An arginine rises from a β-strand of the outer-membrane lipoprotein LolB of Sulfuriferula, offering a positive charge at its tip and a long stem for nonpolar contact. A 64-residue minibinder lays three helices over this sheet and its adjoining loops. All structures and binding outcomes described here come from computation rather than measurement.

Target sequence: MMRWWLMLVASVLTGCASAPPRIAVPGLNQAVQERFELDGRMAVRYRNDSSSAAIHWRHRPEIDNLTLSTPLGQTLTALTRDADGVTLVDSEQKTHRAQNVADLTERLLGWQLPLENLAYWIVGHAAPDQTYQVQQDAEHGITRLTQAGWVVTYSRWQQVGGVNLPNKLTLVGRGVEVRLAIGDWKLAGLE

Starting binder: MRRPRLTPEEKELYDDAAYFLAMARYGLDEDDIEFFARMIAQRRARRRRRRHSALYRLLYGRPQ

The two are predicted to dock like this:
């Protein structure tokens, strides 16, 4: 073995080890999907209870509409986030309000749903301006994202209009486990 | 077409079944099966104790 190979390897390793990673979360090779609509099934476990429901979520940067329903289409709850705050109508038709989703869910459920971060995580991206860790493999892309005290695990992906989006993921944090199976995606302006 | 007259417990069971089938579409692993088994066990324990969490009340209202 020639000594010049050792010098070349050392130079490459030294350079790579000293540079901060510039590779962001999943989607460095595709734009963040800031506008989407999805239908799927979800289950949530917290403490000694769990529930499942159909989920419909329409997301825009300035507005969120999220509906949980039965398989037969009966609405269980509906959440709206806009510039004025957050409103949730429960299954008894009672209205609950707060300044943000995290405050509302903490009051109603005892834990904070990070809806702003989830809007990035659900399309396979880390939320901006927060530290994160990501695991990837060549066959599946990103498999795990850790951010803001949550661990997001991606199990299945599909192509939607040339964009890679998750079909199956799990979120674990703050004593909560959320599991999602997304059956249908719609990207705004891409029909 | 008539809507079934289902109790909140029966609606919840249908929701759980629909969730499990949706997950199965993308492949089930041991973690999926364990999560579902725990979910069912928690519902049985909840029914026996007649206790309902804040999450249940949000989705199904106050128990009868």
């Amino acid at each position: 073995m020639m000594r010049w190979w050792l010098m070349l390897v050392a130079s490459v390793l030294t350079g790579c080890a000293s540079a901060p990673p510039r590779i962001a979360v999943p989607g460095l090779n595709q734009a963040v999907q800031e506008r989407f609509e999805l239908d799927g099934r979800m289950a949530v476990r917290y403490r000694n209870d769990s529930s499942s429901a159909a989920i419909h979520w329409r997301h825009r940067p300035e507005i969120d509409n999220l509906t949980l329903s039965t398989p037969l289409g009966q609405t269980l709850t509906a959440l709206t986030r806009d510039a004025d705050g957050v409103t949730l109508v429960d299954s008894e038709q009672k209205t609950h309000r707060a300044q943000n989703v995290a405050d509302l869910t903490e009051r109603l459920l005892g834990w904070q749903l990070p809806l702003e971060n989830l809007a990035y995580w659900i399309v396979g991206h880390a939320a901006p301006d927060q530290t994160y860790q990501v695991q990837q493999d060549a066959e599946h892309g990103i498999t795990r994202l850790t951010q803001a005290g949550w661990v997001v695990t991606y199990s299945r992906w599909q192509q939607v209009g040339g964009v890679n989006l998750p079909n199956k993921l799990t979120l674990v944090g703050r004593g909560v486990e959320v599991r999602l199976a997304i059956g249908d995606w719609k990207l705004a302006g891409l029909e | 077409m008539r809507r079934p007259r289902l109790t909140p417990e029966e609606k919840e069971l249908y929701d759980d079944a629909a969730y499990f089938l949706a997950m199965a579409r993308y492949g089930l692993d041991e973690d999926d099966i364990e999560f579902f088994a725990r979910m069912i066990a928690q519902r049985r324990a909840r029914r026996r104790r007649r206790r309902h969490s804040a999450l249940y009340r949000l989705l199904y209202g106050r128990p009868q």

That arginine is LolB's Arg179. Each mutant is compared with the parent sequence, the best design up to that point.

## Positions 16 and 46

D16E/R46K is predicted to destabilize the complex. The binder's Asp16, in helix 1, hydrogen-bonds to target Ser52, which the longer glutamate only grazes. In helix 2, Lys46 keeps arginine's salt bridge to target Asp49. The loss at Ser52 is a plausible cause, though neither mutation is tested alone.

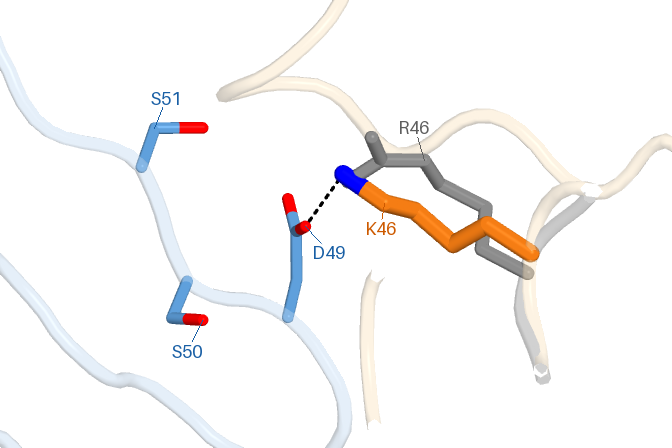
R46K beside target Asp49, Ser50 and Ser51, with the old side chain gray, the new one orange and target residues blue. Each close-up shows one of several predicted models, with close polar atoms joined by dashes; the text goes by what most predictions agree on, which may be fewer bonds.

## Position 11

K11P leaves computed binding about the same. The binder's Lys11, in helix 1, hydrogen-bonds to Gln74 in a target loop, while proline finds no lasting partner. That bond appears dispensable, and the parent sequence stays.

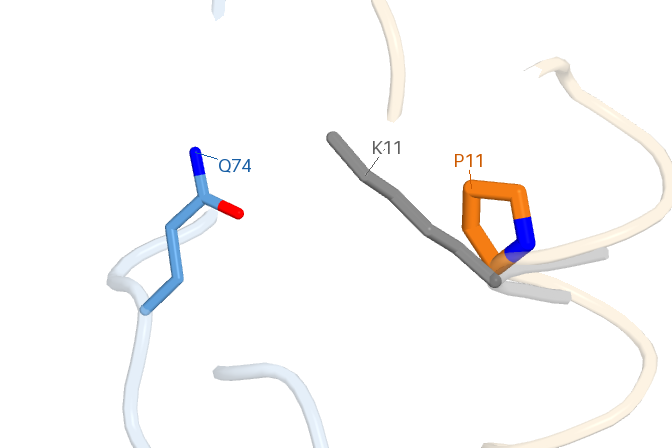
K11P near target Gln74.

## Aspartate at 26

Y26D underperforms in silico. At the end of binder helix 1, Tyr26 lies against target Arg156, Asn167, Lys168, Ala181 and Ile182, and hydrogen-bonds to the Ile182 backbone. Aspartate reaches only Arg156. Despite the basic neighbors, a negative charge seems a poor substitute for the ring's broad coverage.

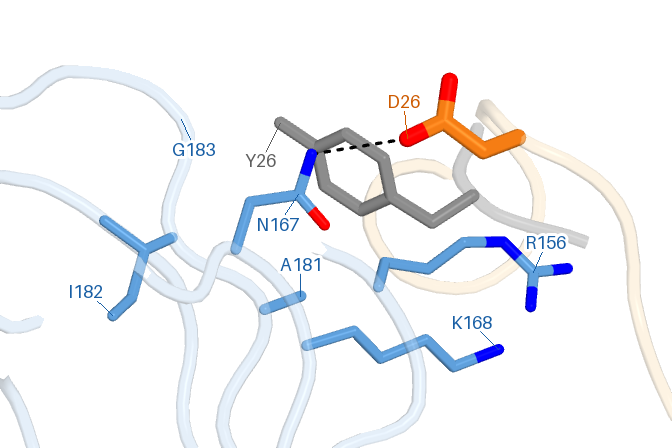
Y26D among target Arg156, Asn167, Lys168, Ala181 and Ile182.

## Position 31

With D31S, computed binding goes up. Asp31, in binder helix 2, hardly meets target Arg179, whereas serine hydrogen-bonds to it through both side chain and backbone. The binder's Asp32 already pairs with this arginine, so a small hydroxyl may fit better than another carboxylate. D31S joins the parent sequence.

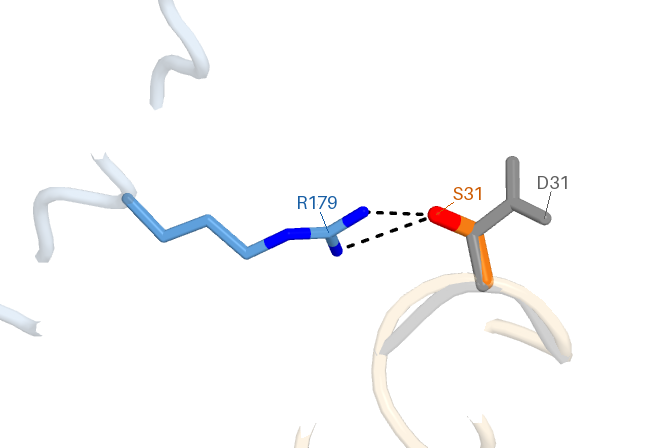
D31S beside target Arg179.

## Positions 42 and 62

Q42E/R62S is expected to enhance affinity. In binder helix 2, Gln42 rests against target Arg45, Asn48 and Asp49 and hydrogen-bonds to Ser50 and the Arg47 backbone. Glutamate trades the Arg47 bond for one to the Ser50 backbone and forms a salt bridge with Arg45, although it sits near the like charge of Asp49.

In the binder's tail, Ser62 preserves a backbone hydrogen bond to target Glu92 while removing arginine's positive charge from beside target Lys94. Either change in charge could explain the gain, and both mutations are carried forward.

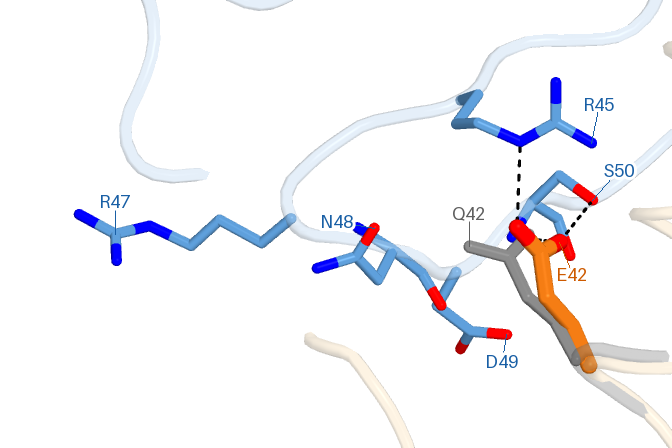
Q42E among target Arg45, Arg47, Asn48, Asp49 and Ser50.

## Phenylalanine at 42

E42F sends computed binding sharply down. The binder's new ring still touches target Arg45, Asn48, Asp49 and Ser50, but the salt bridge and hydrogen bonds of Glu42 vanish. Binder Ser31 and Phe35 also lose backbone hydrogen bonds. This polar patch apparently needs bonding partners more than bulk.

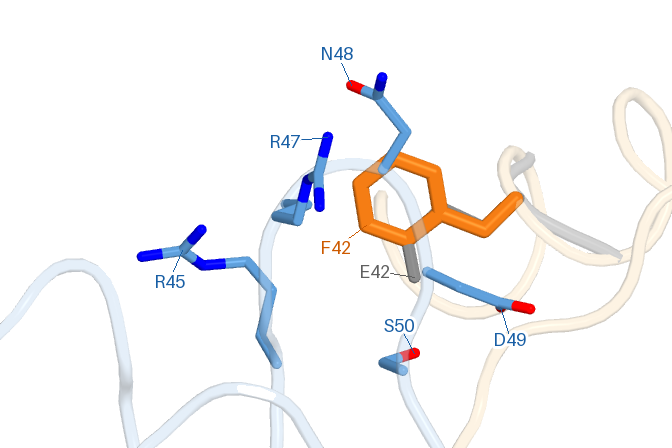
E42F among target Arg45, Asn48, Asp49 and Ser50.

## Alanine at 26

Y26A is expected to reduce affinity. Alanine retains the binder's backbone hydrogen bond to target Arg156 and touches Lys168, but leaves Asn167, Ala181 and Ile182. As with aspartate, the side chain is probably too short to cover the surface.

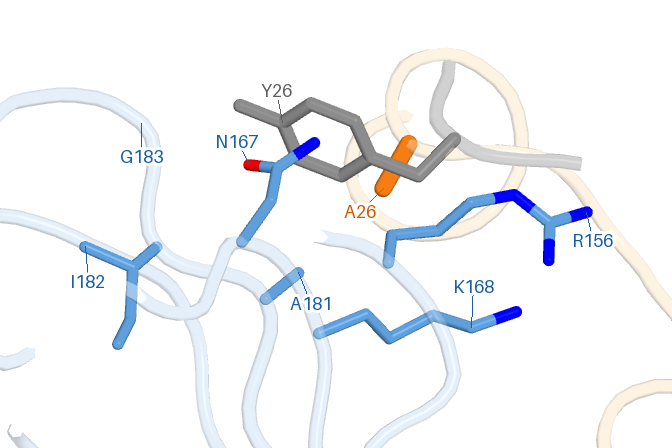
Y26A facing target Arg156, Asn167, Lys168, Ala181 and Ile182.

## Position 60

Computed binding goes down with Y60T. Tyr60, in binder helix 3, leans on target Leu76 and makes a backbone hydrogen bond to Ser91. Threonine loses both and merely skims Ser91. Its short, branched side chain may neither reach the leucine nor hold the backbone in place.

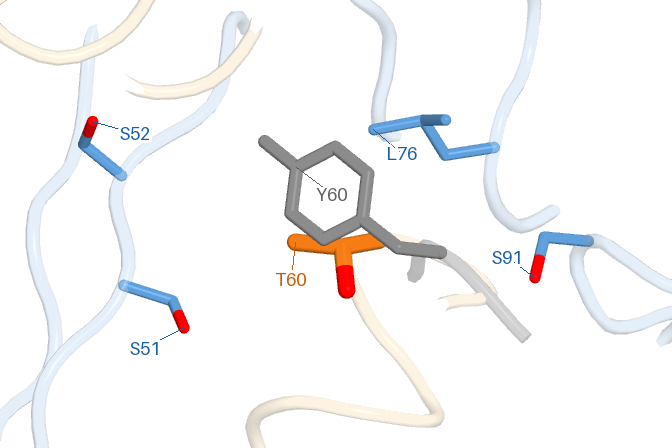
Y60T with target Ser51, Ser52, Leu76 and Ser91.

## Tryptophan at 35

F35W performs on a par with the parent sequence in silico. Phe35, in binder helix 2, sits against target Ala43, Arg45, Glu177 and Arg179. Tryptophan keeps these contacts and extends to Val44 and Ser50, but binder Asp16 loses its hydrogen bonds to target Ser52. Gains and losses may cancel, and phenylalanine stays.

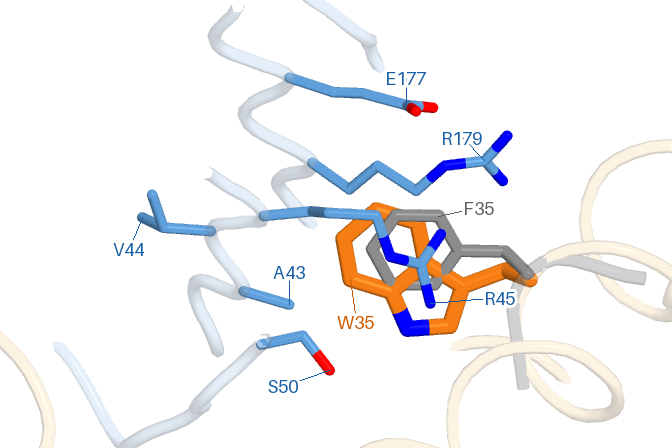
F35W with target Ala43, Val44, Arg45, Ser50, Glu177 and Arg179, the old binder laid onto the new pose.

## Leucine at 35

F35L is predicted to destabilize the complex severely. No reliable binding arrangement emerges, so leucine's contacts cannot be described. Since phenylalanine and tryptophan both serve at this binder position, a flat aromatic face against target Arg45 and Arg179 probably supplies something that a smaller aliphatic group cannot.

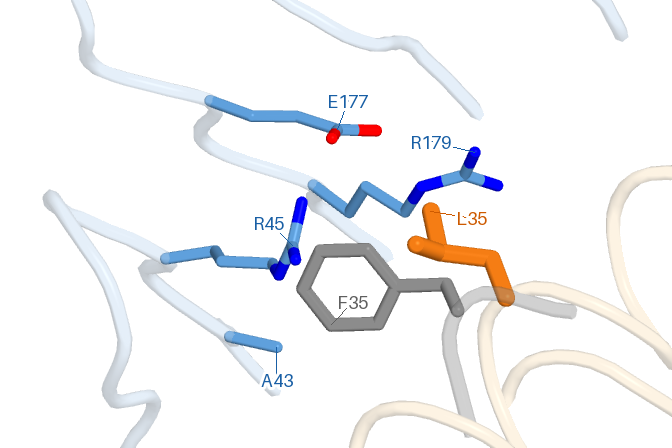
F35L with target Ala43, Arg45, Glu177 and Arg179.

## Positions 32 and 56

D32N/Y56F underperforms by a wide margin in silico, and its placement on the target is uncertain. In the parent sequence, Asp32 of helix 2 forms salt bridges with target Lys168 and Arg179, while Tyr56 of helix 3 only brushes target Ser51. Neutralizing the aspartate is the likelier cause, but the paired mutations leave that unproven.

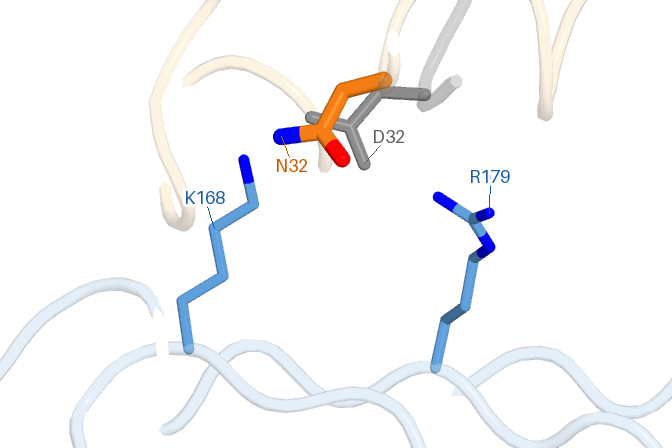
D32N near target Lys168 and Arg179, the mutant laid onto the earlier design's pose.

## Position 15

D15S is predicted to stabilize the complex. Asp15, in binder helix 1, touches target Pro71 and makes a backbone hydrogen bond to Ser52. Serine keeps both and adds side-chain hydrogen bonds to Ser52 and to the backbone of Ser52 and Ala53. A compact hydroxyl can donate to backbone carbonyls, as a carboxylate cannot, which may explain the gain. The parent sequence takes up D15S.

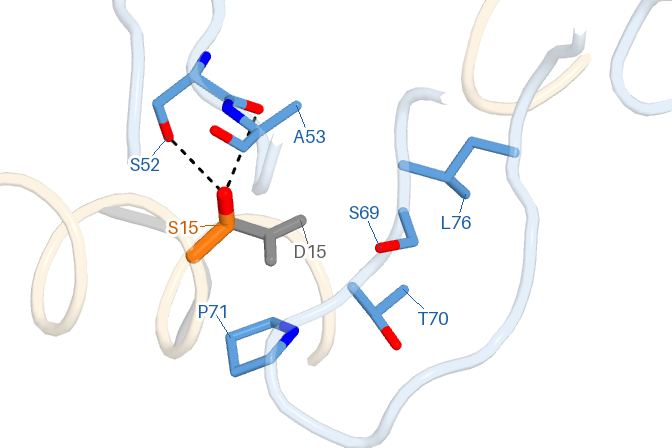
D15S among target Ser52, Ala53, Thr70 and Pro71.

## Leucine at 26

Y26L makes little difference to computed binding. Leucine gives up tyrosine's contacts with target Ile182 but still covers Asn167, Lys168 and Ala181, and binder Met23 gains contact with target Arg179 and Leu180. Set beside aspartate and alanine, this suggests that nonpolar bulk matters more here than the ring or its hydroxyl. Tyr26 is retained.

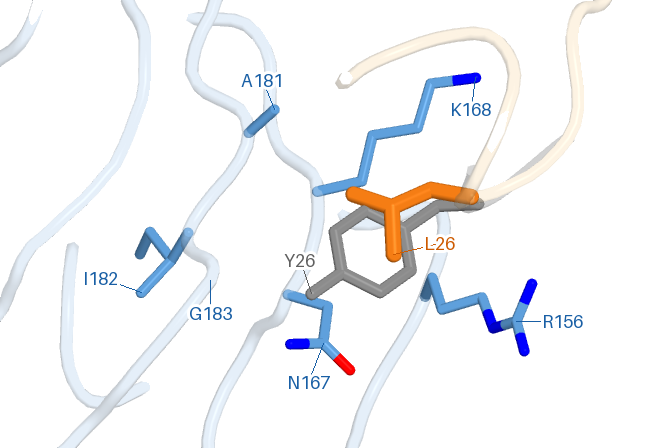
Y26L among target Arg156, Asn167, Lys168, Ala181 and Ile182.

## Positions 12 and 55

E12K/L55N is expected to reduce affinity greatly. In binder helix 1, Lys12 touches target Ser51 and hydrogen-bonds to the Ser50 backbone, where glutamate had only glancing contact. In helix 3, Leu55 nestles against target Val44, Ser51 and Leu109, which asparagine scarcely reaches. A polar amide in this largely hydrophobic spot is the more plausible liability, though the two effects are not separated.

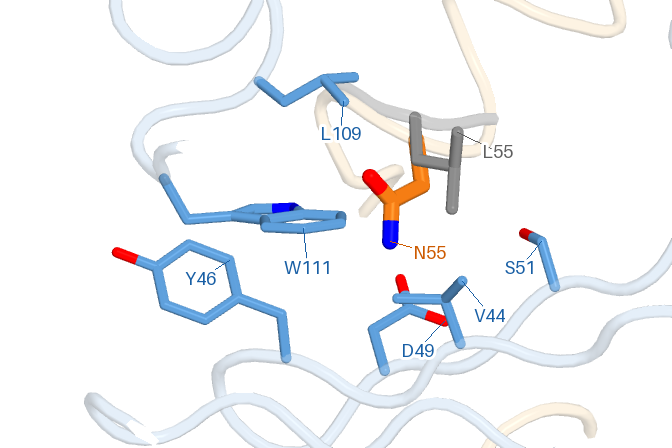
L55N near target Val44, Tyr46, Ser51, Leu109 and Trp111.

## Positions 56 and 57

Y56L/R57K lowers computed binding. Both positions lie in binder helix 3. Leu56 meets target Ser51 more closely than tyrosine does, and Lys57, like arginine, stays at the fringe of target Ser91. These local contacts do not explain the decline, although binder Arg43 loses its salt bridge to target Asp49 and its hydrogen bond to the Ser50 backbone.

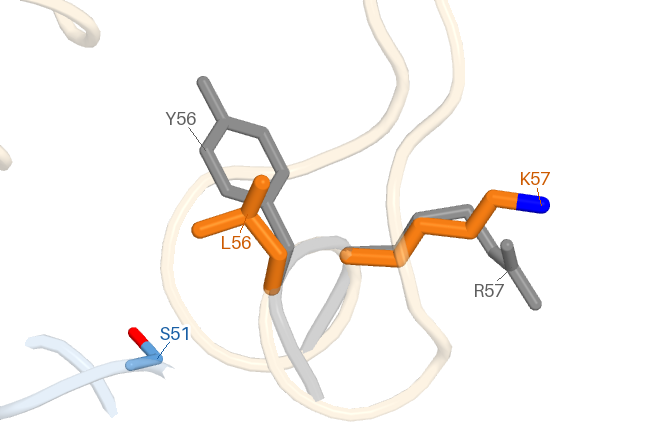
Y56L/R57K near target Ser51.

## What LolB asks of a binder

The best design carries D15S/D31S/Q42E/R62S. It far outperforms the starting binder in silico, and its interface is predicted with confidence.

Final binder: MRRPRLTPEEKELYSDAAYFLAMARYGLDESDIEFFARMIAERRARRRRRRHSALYRLLYGSPQ

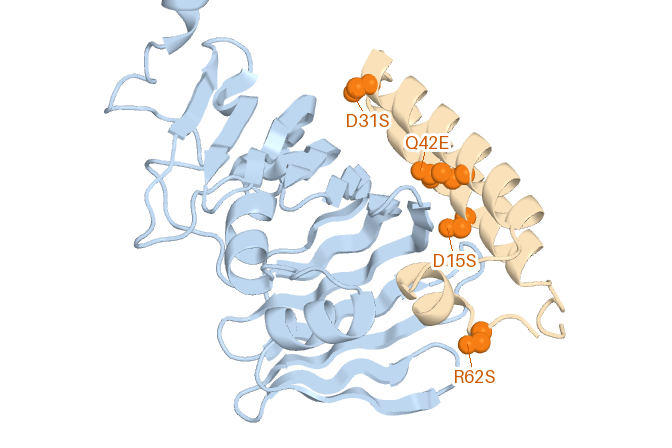
The final complex, with the target pale blue, the binder pale orange and side chains that differ from the start as orange spheres.

The predictions favor an aromatic residue at binder position 35, against target Arg45 and Arg179, and a bulky tyrosine or leucine at 26, over target Lys168 and Ala181. They favor small hydroxyls at 15 and 31, hydrogen-bonding to target Ser52 and Arg179 respectively. Position 42 suits a polar side chain, with glutamate pairing with target Arg45, and tyrosine at 60 is preferred to threonine beside target Leu76.

Less certainly, because the evidence comes from paired mutations, they favor keeping the binder's Asp16 at target Ser52, Asp32 between target Lys168 and Arg179, and Leu55 against target Val44 and Leu109, with Ser62 rather than arginine near target Lys94. The changes to avoid are leucine at 35, phenylalanine at 42, and short side chains at 26 or 60.